The target is the carrier domain of nonribosomal peptide synthetase 4 from Gibberella zeae.

Target sequence: TDTTFVGQLLRKIWASVLRIPDESKLSGRSFISLGGDSIMAMQVMSRCRDHSIQLTMRDIMSGKSISDLVTLIEKEG

Starting binder: PSKAERQAERILKLAKAGNFQEAISDFKKAIESSSPKVRARFKELADILQMYIDLGEGFTPEDLVMVFSDLLKNFVAAQ

Predicted structure:
Amino acid sequence: TDTTFVGQLLRKIWASVLRIPDESKLSGRSFISLGGDSIMAMQVMSRCRDHSIQLTMRDIMSGKSISDLVTLIEKEG
Amino acid sequence: PSKAERQAERILKLAKAGNFQEAISDFKKAIESSSPKVRARFKELADILQMYIDLGEGFTPEDLVMVFSDLLKNFVAAQ
């Protein structure tokens, strides 16, 4: 479980785009394994950008979990 | 290669060359010639991709090529 603001935001964005209302189902899973496709990834990337979070299509499609992505974003930041 | 595979190869080549409007136009034509189930699934996705191409910002050419590659792979598999 990530406790950061970025992690909370990513969980909300993923839940919305993937239409998975139970955020606990996202834990430890990649975007792709949850049924995400590249169009959904574009939507995620766009919403992240609205909150000044920079993720690439490669990052989202790469098999990383939300916690992996938070770690990536915080390292780059 | 199947008809869908040949279509996908041509469309992907267009996308890799940066010809995104031509690529999406050809993809929509390929979708229209497909079964009703495939058309229903892929028409919405193609319309969303068209919207982001028309917007002309927020995605690099590399991003768009990746999206075309993924969609075309799934399109071929759905035949």

All structures and effects on binding described here are computed predictions, not measurements.

## Mutant 1: positions 63 and 70

Two mutations in the binder's fourth helix change aspartate 63 to phenylalanine and aspartate 70 to leucine. Asp63 lies against the target's Met57, and Asp70 hydrogen-bonds to the side chain and backbone of its Ser38. The pair is a large predicted loss for binding, and the starting design remains the running best. No reliable binding pose emerges. Leucine cannot make aspartate's hydrogen bonds and phenylalanine adds bulk, so either could be responsible.

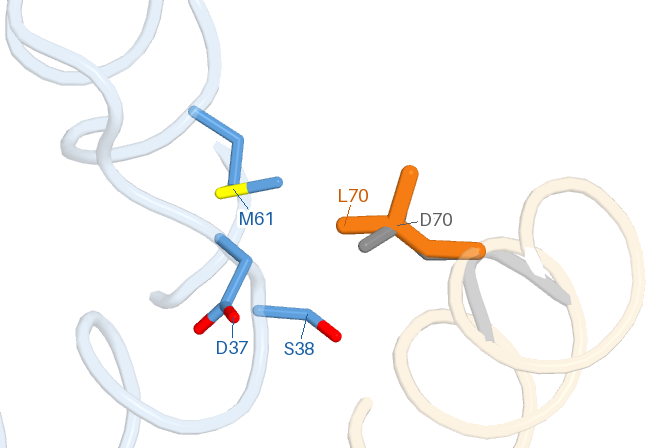
Aspartate 70 to leucine, overlaid on the earlier pose near target Asp37, Ser38 and Met61, with the old side chain gray, the new one orange and target residues blue. The close-ups each come from a single predicted structure, whose polar contacts are dashed; the text follows the consensus of the predictions, so the two can differ.

## Mutant 2: position 74

This mutant changes asparagine 74 to lysine, at a fourth-helix position with no consistent target contact. The resulting binder is predicted to be comparable to the running best, which stays. Lys74 only grazes the target's Asp37, probably too loosely for the opposite charges to matter.

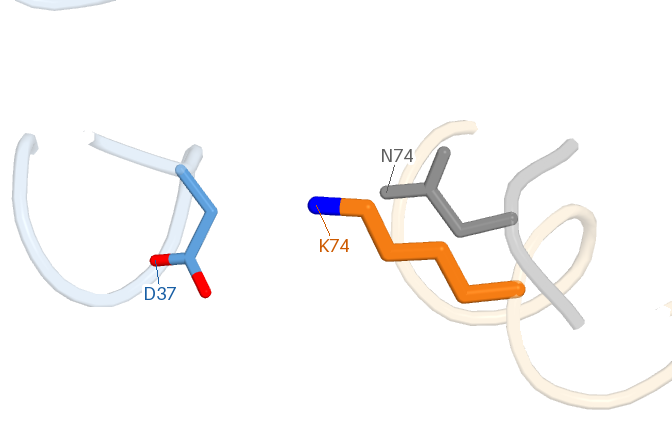
Asparagine 74 to lysine, with target Asp37.

## Mutant 3: positions 49 and 70

The mutations are leucine 49 to isoleucine, in the third helix, and aspartate 70 to asparagine. Leu49 rests on the target's Met42, while Asp70 bonds to its Ser38. In this binder, the pair leaves predicted binding about the same and is not kept. The pose shifts, and Ile49 hardly reaches Met42. Asn70 retains a hydrogen bond to Ser38 and meets the target's Ile39, suggesting that a neutral amide can stand in for the acid.

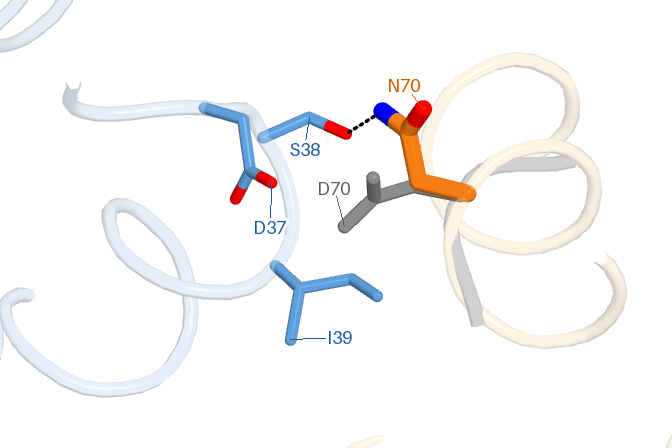
Aspartate 70 to asparagine near target Asp37, Ser38 and Ile39, with the old binder overlaid on the new pose.

## Mutant 4: positions 49 and 52

This mutant changes leucine 49 to phenylalanine and tyrosine 52 to methionine, replacing two third-helix residues that contact the target's Met42. By the predictions, the pair makes little difference to binding, and the running best stands. In a shifted pose, both new residues touch Met42, and Met52 also reaches the target's Met45. Flexible target methionines can plausibly accommodate several nonpolar shapes.

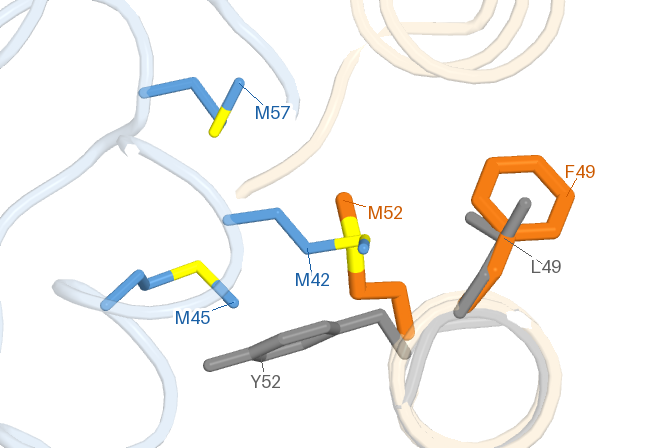
Leucine 49 to phenylalanine and tyrosine 52 to methionine near target Met42, Met45 and Met57, with the old binder overlaid on the new pose.

## Mutant 5: positions 58 and 59

In the loop between the third and fourth helices, the mutations are glycine 58 to threonine and phenylalanine 59 to lysine. The Gly58 backbone hydrogen-bonds to the target's Arg49, and Phe59 covers its Met42 and Met45. This binder is modelled as a close match for the running best and does not replace it. Neither new residue holds a target contact. The pose moves, however, and new third-helix contacts may compensate, including a hydrogen bond from binder Tyr52 to the Met45 backbone.

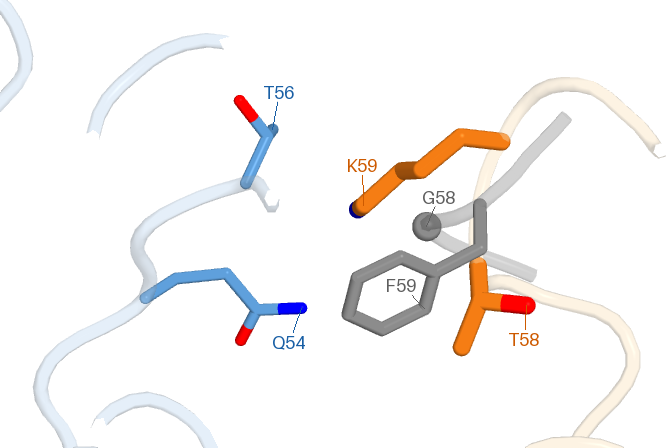
Glycine 58 to threonine and phenylalanine 59 to lysine near target Gln54 and Thr56, with the old binder overlaid on the new pose.

## Mutant 6: positions 52 and 63

Here the mutations are tyrosine 52 to glutamine and aspartate 63 to glycine. The old residues touch the target's Met42 and Met57, respectively. Together the mutations reduce predicted binding, and both are dropped. The binder shifts, Gln52 hydrogen-bonds to the target's Arg49, and Gly63 loses contact. The new bond may not repay the lost methionine packing, and glycine may also loosen the fourth helix.

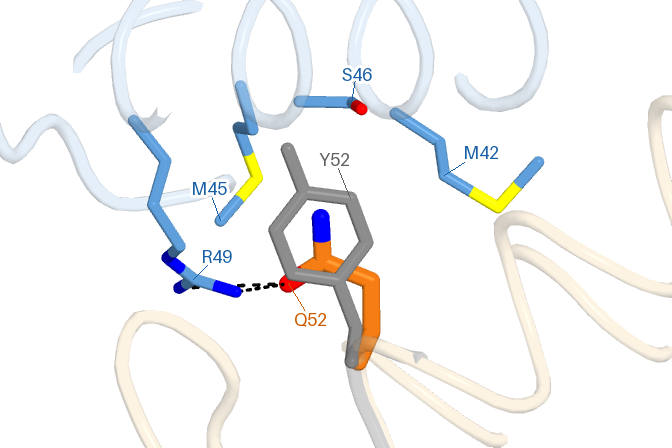
Tyrosine 52 to glutamine near target Met42, Met45, Ser46 and Arg49, with the old binder overlaid on the new pose.

## Mutant 7: position 48

This mutant changes isoleucine 48 to threonine, where the third helix meets the target's Ile39. The mutation is essentially neutral for predicted binding and is not adopted. Thr48 keeps the Ile39 contact, probably because threonine shares isoleucine's branched shape and still offers a methyl group.

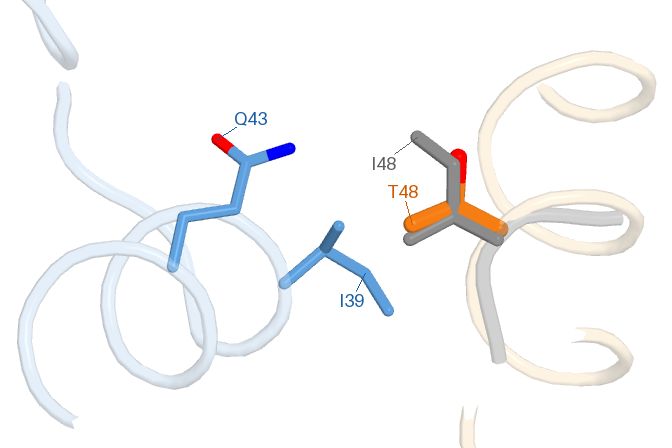
Isoleucine 48 to threonine, with target Ile39 and Gln43.

## Mutant 8: positions 64 and 67

Two fourth-helix mutations change leucine 64 to valine and valine 67 to glutamate. Leu64 just brushes the target's Met42, whereas Val67 sits against both Ser38 and Met42. The resulting binder is predicted to be much weaker than the running best and is discarded. It has no dependable pose. Burying a charge beside Met42 is a likely cost, although the mutation at 64 may contribute.

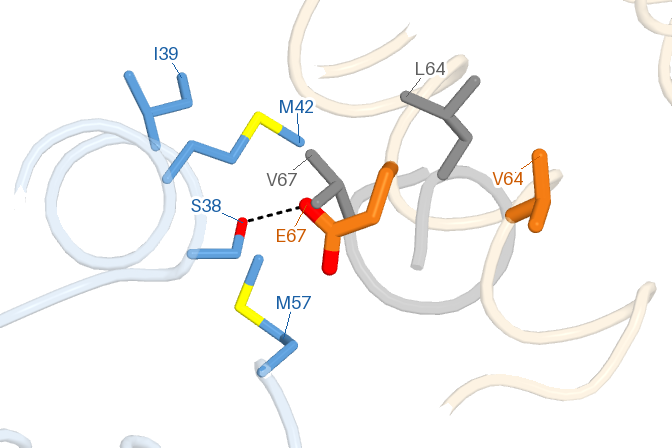
Leucine 64 to valine and valine 67 to glutamate, with target Ser38, Ile39, Met42 and Met57.

## Mutant 9: positions 48 and 70

The mutations are isoleucine 48 to phenylalanine and aspartate 70 to arginine. Ile48 contacts the target's Ile39, and Asp70 bonds to the neighboring Ser38. In this binder, the pair sharply reduces predicted binding, so the running best is unchanged. The binder cannot be placed with confidence. Both replacements are larger and may crowd this part of the target, but their effects cannot be separated.

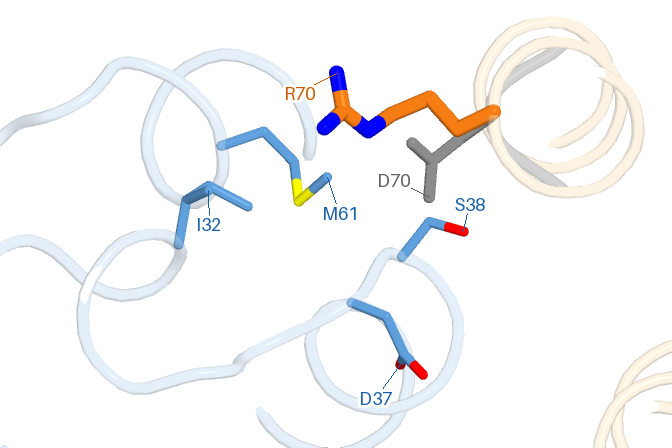
Aspartate 70 to arginine, overlaid on the earlier pose near target Ile32, Asp37, Ser38 and Met61.

## Mutant 10: position 67

This mutant changes valine 67 to phenylalanine, at the contact with the target's Ser38 and Met42. The mutation is a computed loss for binding and is not kept. Again the pose is uncertain. Because this mutation is alone and preserves nonpolar character, size is the likely problem. Together with the glutamate mutant, it suggests a snug site suited to a small, uncharged side chain.

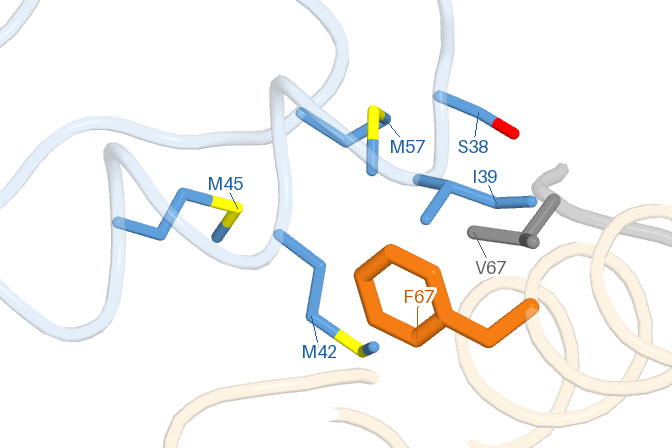
Valine 67 to phenylalanine, with target Ser38, Ile39, Met42, Met45 and Met57.

## Mutant 11: position 48

The single mutation is isoleucine 48 to aspartate, replacing a side chain that lies on the target's Ile39. The binder with Asp48 is predicted to be stronger and becomes the running best. In a new pose, Asp48 touches the target's Met42 and hydrogen-bonds to its Ser46. Binder Leu45 reaches target Gln43, and binder Tyr52 packs against target Met45 and bonds to its backbone. Some polar contacts disappear, including the salt bridge from binder Glu62 to target Arg58. The gain may reflect the reseated third helix more than the acid itself, though similar shifts in earlier mutants bring no benefit.

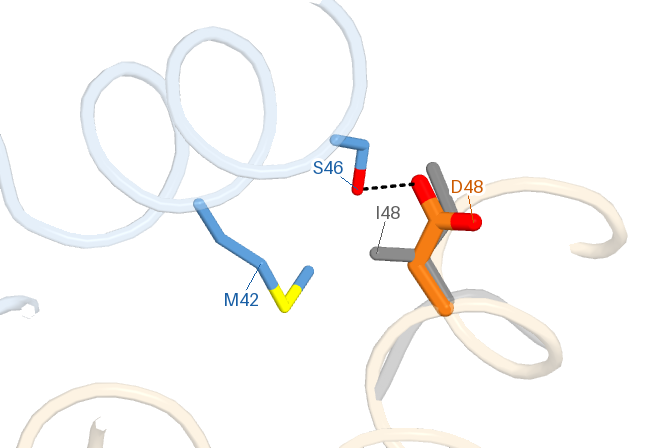
Isoleucine 48 to aspartate near target Met42 and Ser46, with the old binder overlaid on the new pose.

## Mutant 12: positions 57 and 70

This mutant changes glutamate 57 to lysine and aspartate 70 to glutamate. Glu57, in the loop, skims the target's Gln54. Asp70 now bonds to target Ser38 and touches Ile39, close to the like-charged Asp37. The pair lowers predicted binding and is set aside. Lys57 makes no lasting contact, and Glu70 stays near Asp37 but loses the Ser38 bond. The longer acid may retain the repulsion while fitting less well, although the loop's charge reversal could also matter.

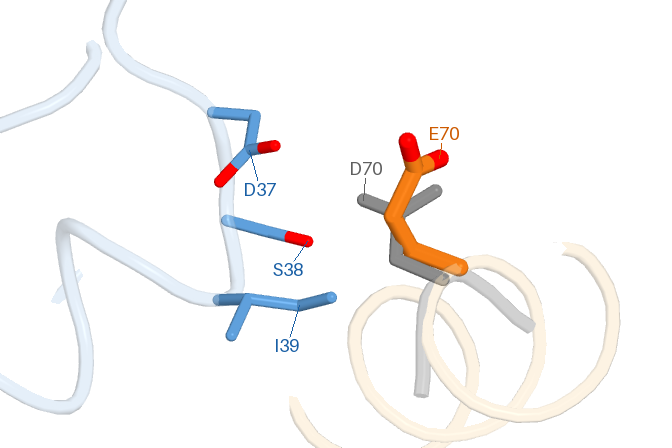
Aspartate 70 to glutamate, with target Asp37, Ser38 and Ile39.

## Mutant 13: positions 11 and 48

The mutations are isoleucine 11 to valine and aspartate 48 to isoleucine. Ile11, in the first helix, has no regular target contact, while Asp48 touches the target's Met42 and bonds to its Ser46. The pair is a predicted gain for binding, and this mutant becomes the running best. Val11 also stays off the interface, and binder Tyr52 loses one hydrogen bond to Ser46. The restored Ile48 lies against Met42 and Ser46 instead of Ile39, so the new pose persists without the acid. Isoleucine may suit Met42 better, but only Val11 now differs from the starting sequence, and the contacts do not explain its role.

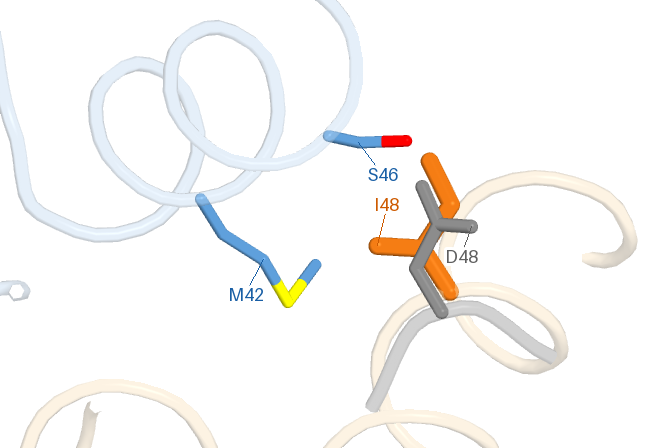
Aspartate 48 to isoleucine, with target Met42 and Ser46.

## Mutant 14: positions 57 and 70

This mutant changes glutamate 57 to tyrosine and aspartate 70 to glutamate. Glu57 lightly touches the target's Arg49 and Gln54, and Asp70 engages its Ser38 and Ile39. The resulting binder is modelled as far weaker than the running best and is not retained. Tyr57 bonds to the target's Ser46, while Glu70 bonds to Ser38 but presses against the like-charged Asp37. The pose shifts, returning binder Ile48 to Ile39 and pulling binder Leu45 off target Gln43. Repulsion and the displaced third helix probably outweigh the new bonds.

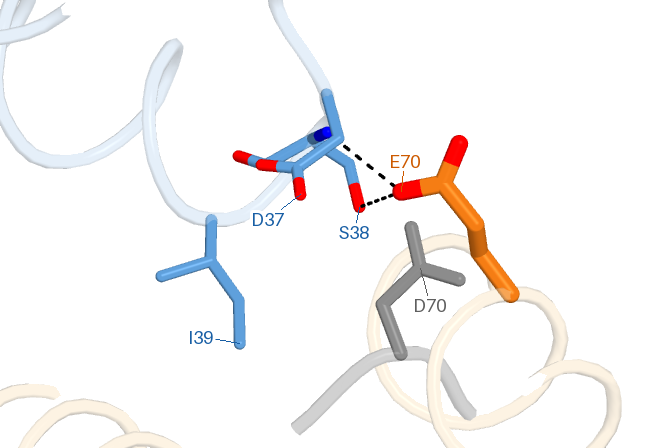
Aspartate 70 to glutamate, with target Asp37, Ser38 and Ile39.

## Mutant 15: positions 55 and 66

The mutations are leucine 55 to isoleucine and methionine 66 to glutamine. Leu55, in the third helix, grazes the target's Arg49, and Met66, in the fourth, spans its Ser38 and Met57. In this binder, the pair scarcely alters predicted binding and is not carried forward. Ile55 keeps the light contact, and Gln66 only brushes Ser38. The packing supplied by Met66 therefore appears dispensable in this combination.

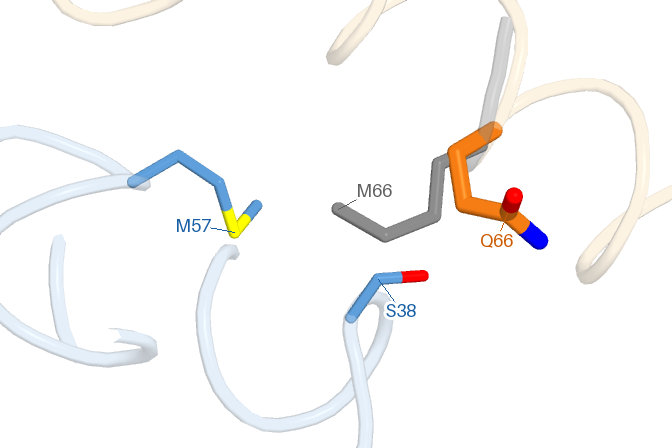
Methionine 66 to glutamine, with target Ser38 and Met57.

## Mutant 16: positions 49 and 63

This mutant changes leucine 49 to valine and aspartate 63 to tryptophan. Leu49 contacts the target's Met42, and Asp63 its Met57. The pair is a large computed loss for binding, and the running best stays. Val49 still meets Met42, and Trp63 reaches target Met57 and Met61. However, the binder loses the Ile48 contact with target Ser46, along with the hydrogen bonds from Tyr52 and Gly58 to the backbone of target Met45 and Met57, respectively. The large ring may wedge the surfaces apart, though the shorter valine could share responsibility.

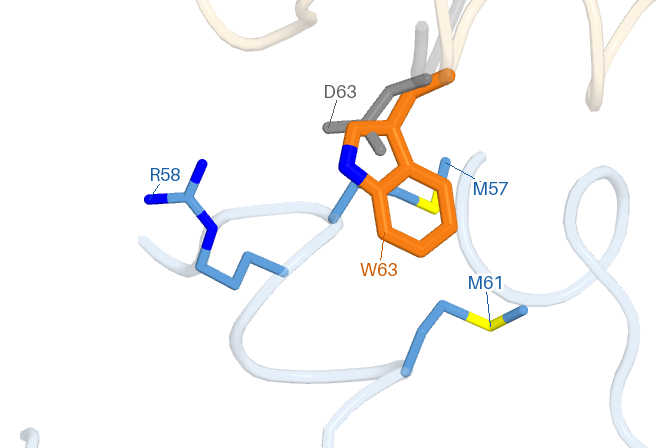
Aspartate 63 to tryptophan, with target Met57, Arg58 and Met61.

## Mutant 17: positions 52 and 66

The mutations are tyrosine 52 to histidine and methionine 66 to serine. Tyr52 lies on the target's Met42 and Met45 and bonds to the backbone of Met45 and Ser46, while Met66 touches target Ser38 and Met57. This binder is expected to be much weaker than the running best and is dropped. His52 keeps the packing but not the hydrogen bonds, and Ser66 barely reaches Ser38. Since Gln66 is tolerated with similarly little contact, the loss of tyrosine's reach and hydroxyl is the likelier cause in this pose.

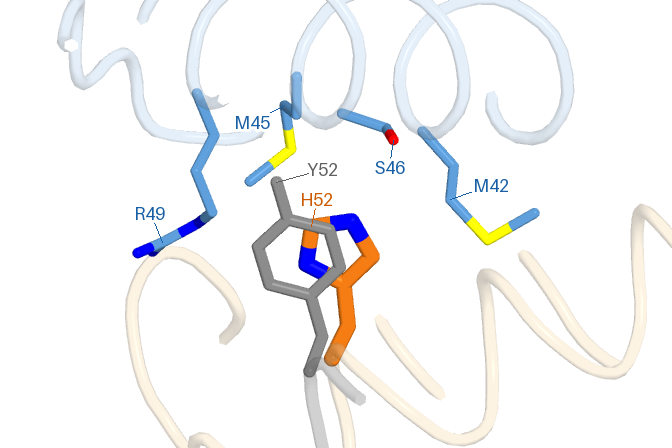
Tyrosine 52 to histidine, with target Met42, Met45, Ser46 and Arg49.

## Mutant 18: positions 45 and 48

Two third-helix mutations change leucine 45 to isoleucine and isoleucine 48 to aspartate. Leu45 contacts the target's Ile39, Met42 and Gln43, and Ile48 its Met42 and Ser46. Together they greatly reduce predicted binding, and neither is kept. Ile45 touches only Ile39, Asp48 makes no bond to Ser46, and binder Tyr52 loses its bond to the target's Met45 backbone. As Asp48 alone is favorable in mutant 11, suspicion falls on the altered branching at 45, although the effect is not isolated.

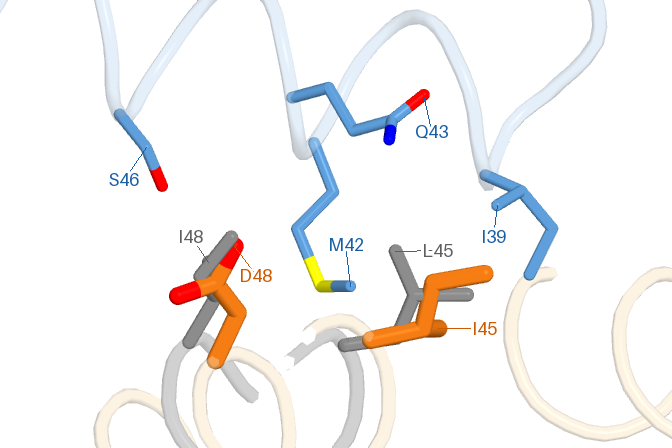
Leucine 45 to isoleucine and isoleucine 48 to aspartate, with target Ile39, Met42, Gln43 and Ser46.

## Mutant 19: positions 59 and 72

This mutant changes phenylalanine 59 to methionine and leucine 72 to alanine. Phe59 sits against the target's Met42, Met45 and Met57, while Leu72, in the fourth helix, makes no consistent target contact. The pair is a predicted gain for binding and gives a new running best. Met59 keeps all three methionine contacts, and Ala72 remains off the interface. Binder Leu55 now packs against target Arg49, and binder Val67 against target Ser38. A flexible methionine may let the helices settle more closely, but an indirect effect of Ala72 is also possible.

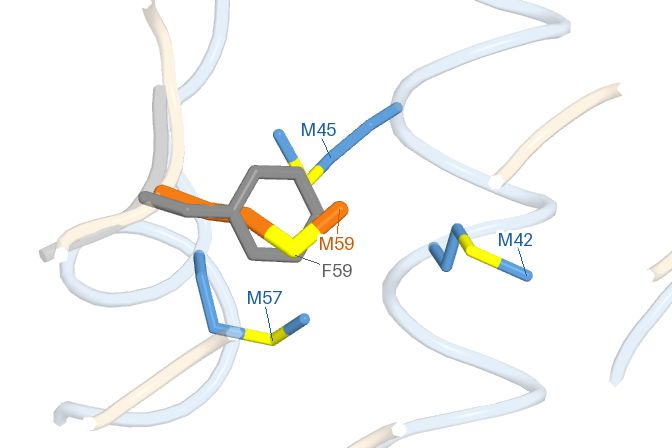
Phenylalanine 59 to methionine, with target Met42, Met45 and Met57.

## The overall best design

Mutant 19 is the overall best, with a confidently modelled interface and far better predicted binding than the start. It carries isoleucine 11 to valine, phenylalanine 59 to methionine and leucine 72 to alanine.

Final binder: PSKAERQAERVLKLAKAGNFQEAISDFKKAIESSSPKVRARFKELADILQMYIDLGEGMTPEDLVMVFSDLAKNFVAAQ

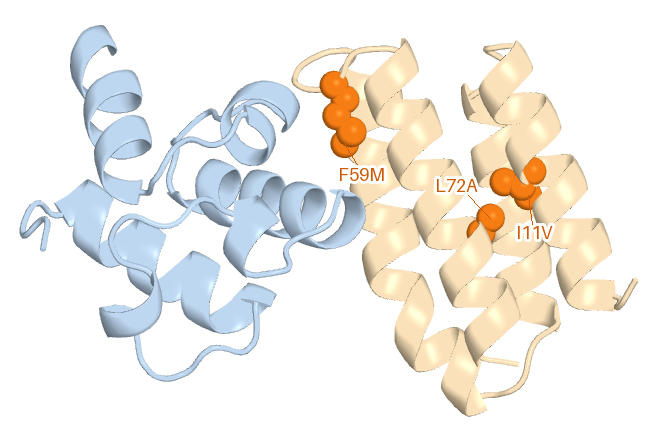
The whole final complex, with the target pale blue, the binder pale orange and side chains that differ from the start as orange spheres.

## What the target wants from a binder

The predictions favor nonpolar coverage of the target's Ile39, Met42, Met45 and Met57. On the binder's third helix, this means leucine at 45, a nonpolar residue at 49, and a residue at 48 that lies against target Met42 and Ser46, as isoleucine and aspartate both can. Tyrosine suits position 52 in the final pose, combining packing with hydrogen bonds to the target backbone. Binder Met51 and Leu55 rest on target Arg49.

In the loop, binder Gly58 forms a backbone hydrogen bond with target Met57, and methionine at 59 fits the methionine cluster. On the fourth helix, the predictions favor aspartate at 63, a small nonpolar residue at 67, and a short hydrogen-bonding partner for target Ser38 at 70, either aspartate or asparagine. Binder Leu71 covers target Ile39, while positions 66 and 74 appear more permissive.

The clearest thing to avoid is added bulk at 67. Evidence from paired mutations also argues against charge at 67, isoleucine at 45, glutamine or histidine at 52, large rings or glycine at 63, and leucine, arginine or glutamate at 70. New contacts tend not to improve predicted binding when they displace the third helix from target Met42, Met45 and Ser46.